The target is an HNH nuclease domain-containing protein from Dorea: MEEAEFPKCRIYLPTARKLQSRNIKIRYKTLRDVSNRFISRKDVRKYIFEQKGKKCYLCGSEKDLQIDHIISVYKGAKEMISCDIINSYGNLMPICRKCNAQKSVEEL

The starting binder is an antibody Fv with heavy and light chains: VH: QVQLQQPGAELVMPGASVKLSCKASGYTFTNSFMHWVKQRPGEGLEWIGEILTENGDTNDNQKFKGKATLTVDKSSSTAYMQLSSLTSEDSAVYYCARVLLDDDDLGAMDYWGQGTSVTVSS VL: DIQMTQSPSSLSASLGGKVTITCKASQDIGKQLAWYQHKPGKGPRLLIHYASTLQPGIPSRFSGSGSGRDYSFSISNLEPVDIATYYCLQYDDGDTFGAGTKLELK

Here is the predicted structure of the unmutated complex.
């Protein structure tokens, strides 16, 4: 395991203050923006797919793979879970576009 | 063009319920909170609550607990507020207003509907 | 609950003049304060958010300032179209409006 090489989700002080806002709207928007940028990074995607496989963790499909947060970003914002935990190696899994879309509908 | 369409008026009987609508267009409905605000004749603005349109989670003013129930219908981009057990105290104009999740510094309602005038009469 | 104390409740001022309205929060709200203009028959209009940031399209004769608990709103070079009721709103923890300030021109 190359855990010391997993990319870090770095946040600067102004963003860290927004993540501590008492206003859920500010926390959610901020954490979502940071998290979406993080999982879109080529190094993050490469690491996750190399270490966890190029297969959807729900159905095994190898098509149209994305990265899913097991603890959702919204739950992270609502419960004030740190960006480091939400964007940790352990919280990120490969998911296909179809399963990701279905998961979103079912949660609503 | 952003729009929040509300019915102009509702006439209702005491003790009844009414469900007010707010139909959104011109922006991504699910990327927002919808707020509801009350104004009685000759009085100021009073915040009722907010709902995350993506999942229906609410944060309500305690004063309106049991009186107002917020819901959304994502397929029609419409927010609803149901007012129950109507009395004359509920006669007011009710506004919907949005807060977008797109702008970093917005936490305030940046676009408002025209309001629905609710009249409770026997 | 955060309380907002808005002063004054009403104002009369001359065309071309300047008025100042204040809001005091019951606790520090971190500049999460907005100012609204409300005219009869219309929805409220957001003028200023984050205490001092003008919304696009709002004339620079409108201004806001403050921090912590104490906030001010001013209109300079008053015009007839400024006849309205003005409200502050805190949005730090829930949402709370001030009681409003009714502006009339002399």
């Amino acid at each position: 395991m190359e855990e010391a090489e997993f990319p870090k989700c770095r946040i600067y002080l102004p963003t860290a203050r927004k993540l501590q806002s008492r206003n859920i709207k500010i926390r959610y928007k901020t954490l979502r923006d940071v998290s979406n940028r993080f999982i879109s990074r080529k190094d993050v995607r490469k690491y996750i797919f190399e270490q966890k496989g190029k297969k959807c963790y729900l159905c095994g499909s190898e098509k149209d793979l994305q990265i899913d947060h097991i603890i959702s970003v919204y739950k992270g914002a609502k419960e004030m879970i740190s960006c480091d935990i939400i964007n940790s190696y352990g919280n990120l899994m490969p998911i296909c576009r179809k399963c990701n879309a279905q998961k979103s509908v079912e949660e609503l | 063009q952003v729009q929040l369409q509300q019915p102009g008026a509702e006439l209702v009987m005491p003790g009844a319920s009414v469900k007010l609508s707010c139909k959104a267009s011109g922006y991504t409905f699910t990327n927002s909170f919808m707020h509801w605000v009350k104004q009685r004749p000759g009085e100021g603005l009073e915040w009722i609550g907010e709902i995350l349109t993506e999942n229906g989670d609410t944060n309500d003013n305690q004063k309106f607990k049991g009186k107002a129930t917020l819901t959304v219908d994502k397929s029609s981009s419409t927010a609803y507020m149901q007012l129950s057990s109507l009395t004359s105290e509920d006669s007011a104009v009710y506004y919907c207003a949005r807060v977008l999740l797109d702008d970093d510094d917005l936490g305030a309602m940046d676009y408002w509907g025209q309001g629905t005038s609710v009249t409770v009469s026997s | 609950d955060i309380q907002m104390t808005q002063s004054p409740s009403s104002l009369s001022a001359s065309l071309g003049g300047k008025v100042t309205i204040t809001c005091k929060a019951s606790q520090d709200i971190g500049k999460q304060l907005a100012w609204y203009q409300h005219k009869p028959g219309k929805g409220p209009r957001l003028l200023i958010h984050y205490a001092s940031t003008l919304q696009p399209g709002i004339p620079s004769r409108f201004s806001g300032s403050g921090s912590g608990r104490d906030y001010s709103f001013s209109i300079s070079n008053l015009e007839p179209v400024d006849i309205a009721t003005y409200y502050c709103l805190q949005y730090d923890d829930g949402d709370t409006f001030g009681a409003g300030t009714k502006l009339e021109l002399k």

The site is largely helical and rich in positive charge. The heavy chain faces target Lys25, Tyr28, Lys29, Arg32, Tyr74 and Lys78, while the light chain meets a loop bearing target Arg22 and Asn23. Numbering runs sequentially along each chain, without an antibody numbering scheme. All structures and outcomes here are model predictions, and experiments might show otherwise.

## Trial 1: CDR-L3

Against the target, light Tyr91→Leu is predicted to perform worse than the parent sequence. The tyrosine's backbone hydrogen-bonds to target Asn23. The variant cannot be placed reliably, so its contacts offer no explanation.

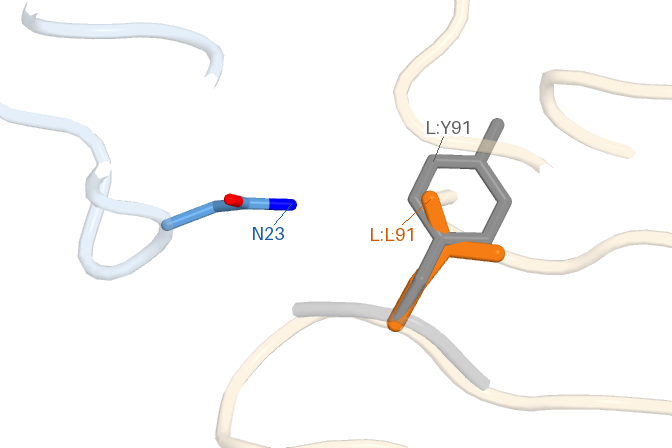
Light Tyr91→Leu is overlaid on the parent pose near target Asn23, with the old side chain gray, the new one orange and the target blue. Throughout, dashed lines are the polar contacts of just the one model drawn; some don't hold up in repeat predictions, and the text doesn't count them.

## Trial 2: CDR-H2

Checked in silico, heavy Asp57→Trp looks like a downgrade. The aspartate packs against and hydrogen-bonds to target Tyr74, and forms a salt bridge with target Lys78. A bulky, neutral ring may suit this spot poorly, though the variant's pose is too uncertain to tell.

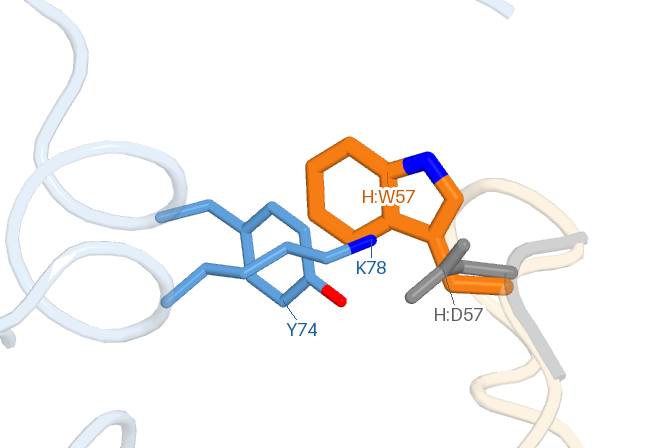
Heavy Asp57→Trp is overlaid on the parent pose beside target Tyr74 and Lys78.

## Trial 3: all three heavy loops

Heavy His35→Asp/Asp57→Glu/Gly107→Tyr, compared with the parent sequence, is predicted to enhance affinity greatly. Heavy Tyr107 lies against target Lys25, Ile26 and Lys29, where glycine only grazed the surface. Heavy Glu57 still packs on target Tyr74, but hydrogen-bonds to target Ser72 in place of the aspartate's polar contacts. Heavy Asp35, like the histidine, just brushes target Lys25. This trial cannot apportion credit, and all three edits enter the parent sequence.

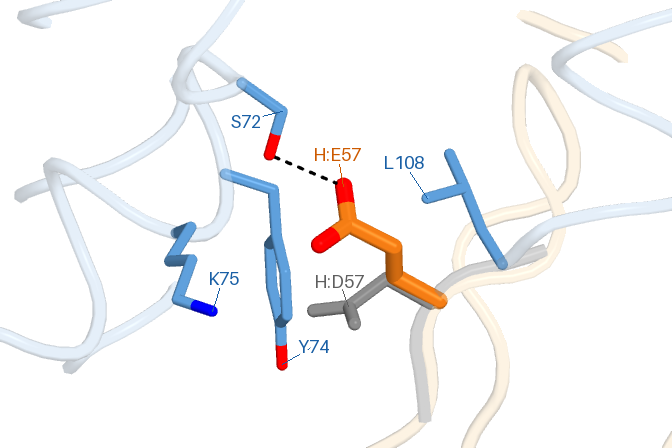
Heavy Asp57→Glu is shown by target Ser72, Tyr74, Lys75 and Leu108, with the old binder overlaid on the new pose.

## Trial 4: CDR-L3

With light Asp92→Asn, predicted binding improves. A salt bridge to target Arg22 becomes a hydrogen bond, packing persists, and the new residue bonds backbone to backbone with target Asn23. Light Gln27 also gains a hydrogen bond to that arginine, which may therefore be better served by neutral amides here. The edit is kept.

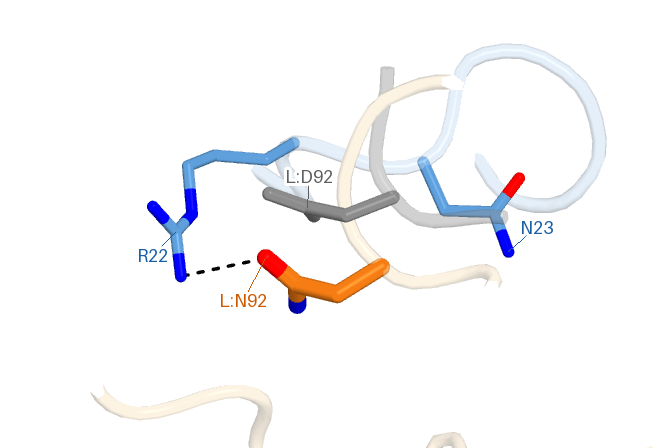
Light Asp92→Asn is shown with target Arg22 and Asn23.

## Trial 5: CDR-L3

The bottom line on light Tyr91→His is poorer predicted binding. The backbone hydrogen bond to target Asn23 survives, so the contacts leave the decline unexplained.

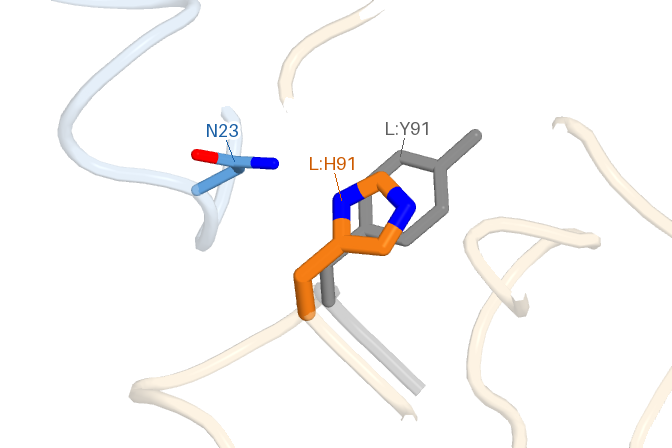
Light Tyr91→His is shown beside target Asn23.

## Trial 6: CDR-H2

Heavy Leu52→Tyr makes the modelled antibody bind worse. Both residues pack against target Tyr28 and Tyr74, and the tyrosine adds a hydrogen bond to the former. However, heavy Phe33 and Glu54 lose their contacts with target Tyr28, and heavy Glu57 trades target Ser72 for Lys78. The larger ring probably displaces well-placed neighbours.

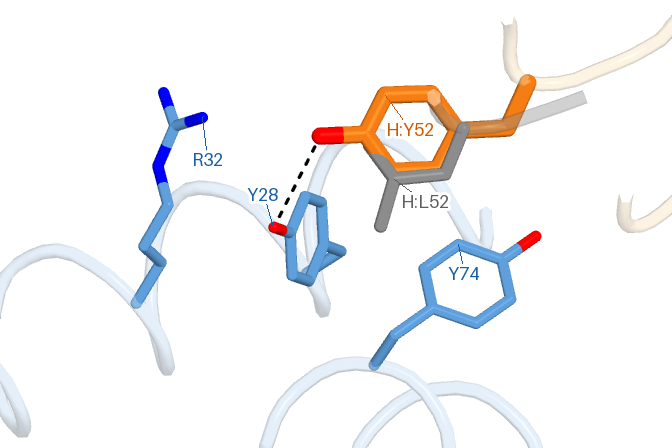
Heavy Leu52→Tyr is shown among target Tyr28, Arg32 and Tyr74.

## Trial 7: CDR-H3

The heavy Leu101→Phe variant is predicted to perform worse than the parent sequence. Leucine packs on target Tyr28 and hydrogen-bonds through its backbone to target Arg32. Phenylalanine spreads across target Tyr28, Lys29 and Arg32 but loses that bond, suggesting that its bulk shifts the loop.

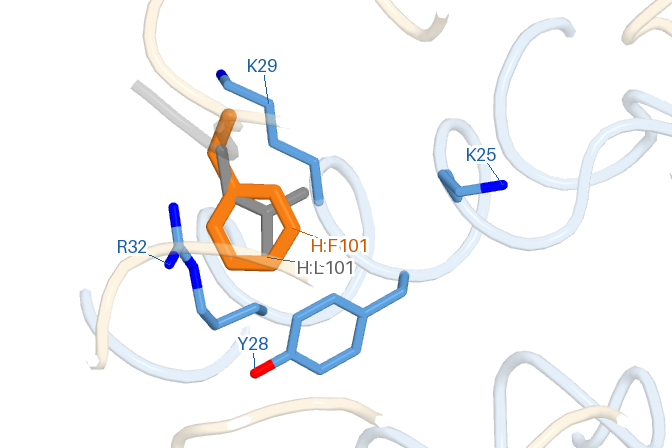
Heavy Leu101→Phe is shown with target Lys25, Tyr28, Lys29 and Arg32.

## Trial 8: CDR-L3

In silico, light Tyr91→Ile looks like a downgrade. Its backbone still bonds to target Asn23, but contacts shift elsewhere. Despite some heavy-chain gains, heavy Asp104 loses its salt bridge to target Lys29, and light Asp28 and Gln32 lose hydrogen bonds to the target loop. Since leucine and histidine also fall short, tyrosine may help shape the binding surface.

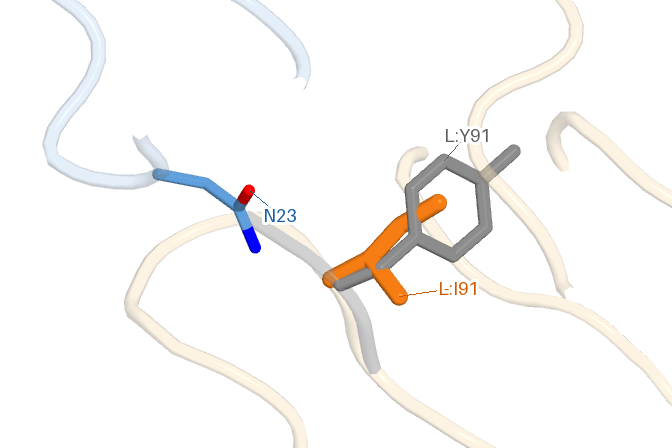
Light Tyr91→Ile is shown near target Asn23, with the old binder overlaid on the new pose.

## Trial 9: CDR-H3

Heavy Tyr107→Gly is predicted to reduce affinity sharply. Packing across target Lys25, Ile26 and Lys29 dwindles to a glancing contact with the first, and heavy Leu101 loses its backbone bond to target Arg32. This reversal isolates one edit from trial 3 and shows that the tyrosine matters, probably by covering the isoleucine and the lysines' hydrocarbon stems.

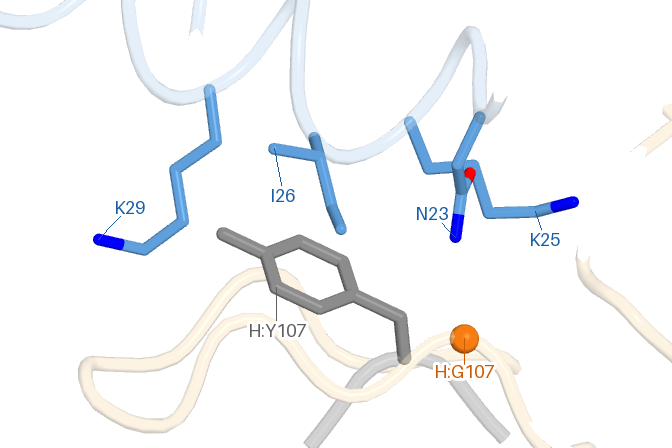
Heavy Tyr107→Gly is shown against target Asn23, Lys25, Ile26 and Lys29.

## Trial 10: CDR-H2

With heavy Thr58→Ser, computed binding improves. Either residue hydrogen-bonds to target Lys78 through its backbone, so the benefit appears indirect. Heavy Asp35 gains a salt bridge to target Lys25, while heavy Glu50 packs on that lysine and hydrogen-bonds to target Tyr74, although light Gln32 loses its bond to target Asn23. Removing a methyl group may let the heavy chain settle more favorably. Serine joins the parent sequence.

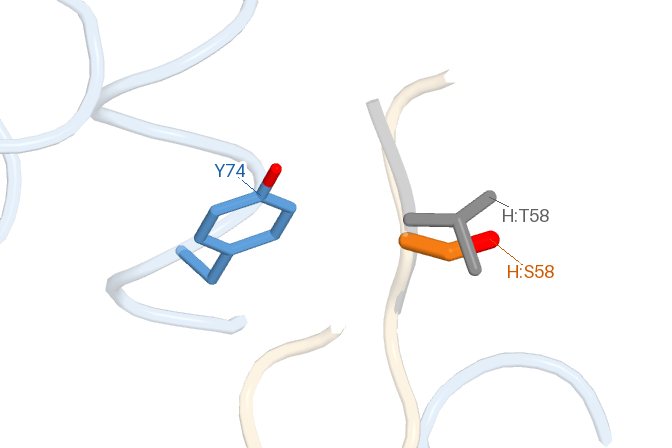
Heavy Thr58→Ser is shown near target Tyr74.

## Trial 11: CDR-H3

For heavy Tyr107→Ser, the bottom line is much poorer predicted binding. Serine only skims target Asn23 and Lys25, and heavy Leu101 and Asp104 both lose contacts with target Lys29. Like glycine, it seems too small to replace the ring, despite retaining a hydroxyl.

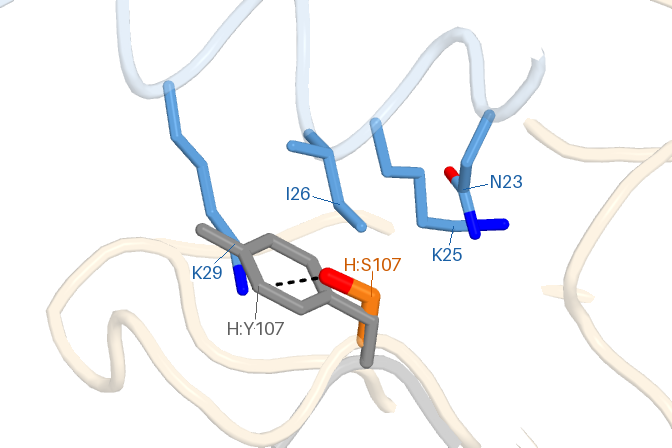
Heavy Tyr107→Ser is shown against target Asn23, Lys25, Ile26 and Lys29.

## Trial 12: CDR-L1

Light Gln32→Val makes the antibody bind worse in the model. Glutamine grazes target Ile26, and valine grazes target Asn23. Light Asn92 loses its hydrogen bond to target Arg22, so the glutamine may work by supporting its neighbours.

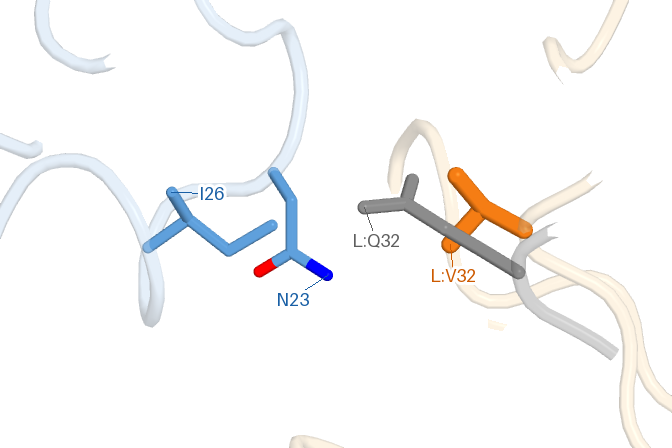
Light Gln32→Val is shown with target Asn23 and Ile26.

## Trial 13: CDR-H1

Against the target, heavy Asn31→Glu is expected to underperform the parent sequence. A hydrogen bond to target Arg32 becomes a salt bridge, but heavy Leu101 loses its backbone bond to that arginine, and heavy Asn59 stops packing on target Lys78. The new charge pair may cost more in rearrangement than it returns.

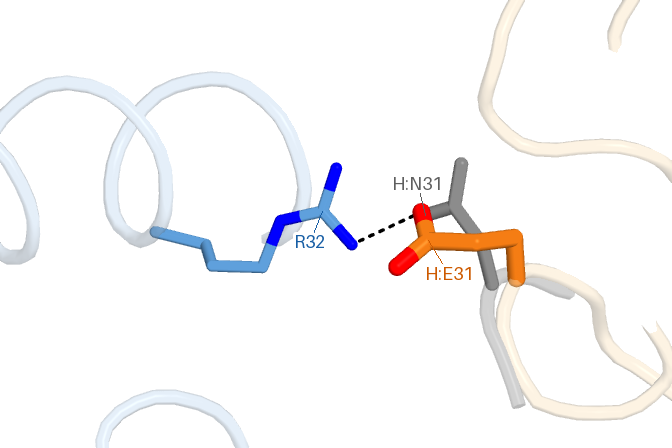
Heavy Asn31→Glu is shown beside target Arg32.

## Trial 14: CDR-L3

Checked computationally, light Asn92→Asp looks like a step down. The salt bridge to target Arg22 returns in place of a hydrogen bond, while light Gln27 loses its bond to that arginine and heavy Glu50 its bond to target Tyr74. This agrees with trial 4 in favoring the amide.

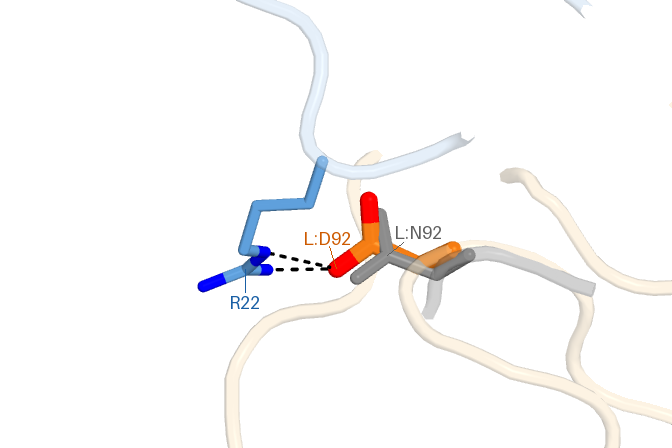
Light Asn92→Asp is shown beside target Arg22.

## Trial 15: CDR-L1

Light Gln27→Tyr is predicted to roughly preserve affinity. Packing against target Arg22 replaces a hydrogen bond, apparently an even exchange, since arginine's flat tip suits rings as well as polar partners. The parent sequence keeps glutamine.

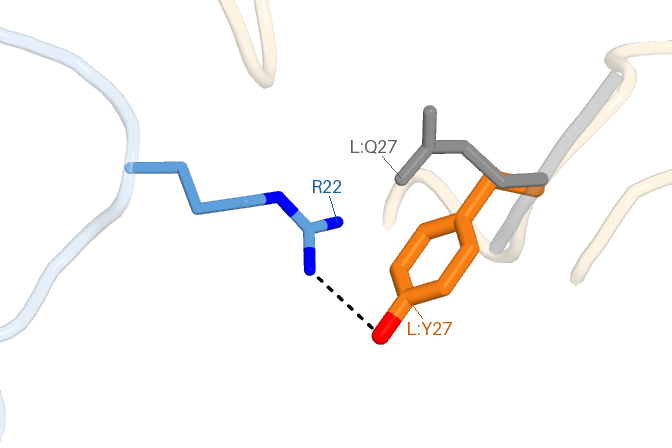
Light Gln27→Tyr is shown beside target Arg22.

## Trial 16: CDR-H1 and CDR-L3

With heavy Asp35→Gly/light Asn92→Lys/light Asp93→Gly, predicted binding worsens greatly. Heavy position 35 loses its salt bridge to target Lys25, although light Asp95 gains one. Light Lys92 keeps the backbone bond to target Asn23 but packs on target Arg22 without hydrogen-bonding, and light Gly93 gives up most of the aspartate's contact there. Removing two acids and adding a base plausibly suits this positive surface badly, but no single edit can be blamed.

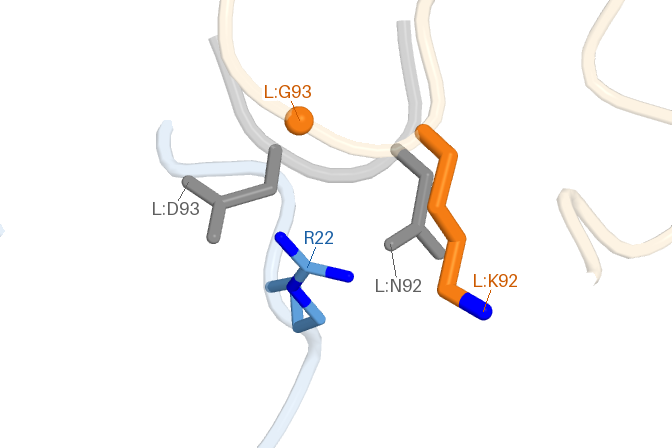
Light Asn92→Lys/Asp93→Gly is shown beside target Arg22.

## The final design and its target

The best design comes from trial 10 and carries heavy His35→Asp/Asp57→Glu/Thr58→Ser/Gly107→Tyr and light Asp92→Asn. Its interface is modelled with confidence, and it is predicted to bind far better than the start.

Its sequences are: VH: QVQLQQPGAELVMPGASVKLSCKASGYTFTNSFMDWVKQRPGEGLEWIGEILTENGESNDNQKFKGKATLTVDKSSSTAYMQLSSLTSEDSAVYYCARVLLDDDDLYAMDYWGQGTSVTVSS VL: DIQMTQSPSSLSASLGGKVTITCKASQDIGKQLAWYQHKPGKGPRLLIHYASTLQPGIPSRFSGSGSGRDYSFSISNLEPVDIATYYCLQYNDGDTFGAGTKLELK

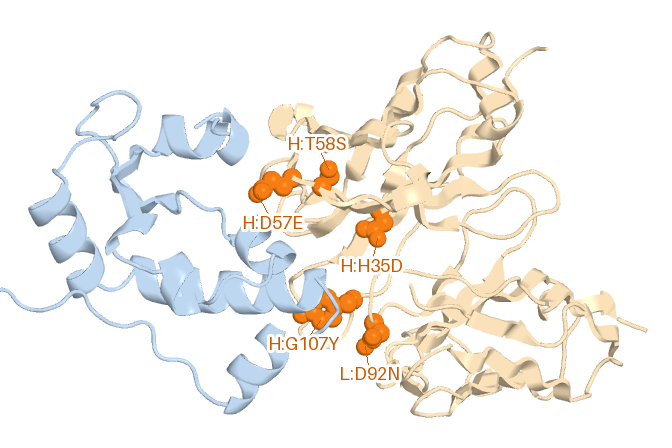
The final complex shows the target in pale blue, the binder in pale orange and the changed side chains as orange spheres.

The predictions favor a large side chain, here tyrosine, at heavy 107 to cover target Lys25, Ile26 and Lys29. Around target Tyr28, they prefer leucine to the aromatics tried at heavy 52 and 101. Heavy Asp35 and Glu50 pair with target Lys25, and heavy Glu57 reaches target Ser72 and Tyr74, though these acids are not tested individually. Serine is preferred to threonine at heavy 58, and light Tyr91 and Gln32 are best retained.

At target Arg22 and Arg32, the predictions favor asparagine at light 92 and heavy 31 over the acids tried, while light 27 accepts glutamine or tyrosine. They argue against shrinking heavy 107, putting tryptophan at heavy 57, making the binder broadly more positive, or adding a salt bridge at the expense of neighbouring hydrogen bonds.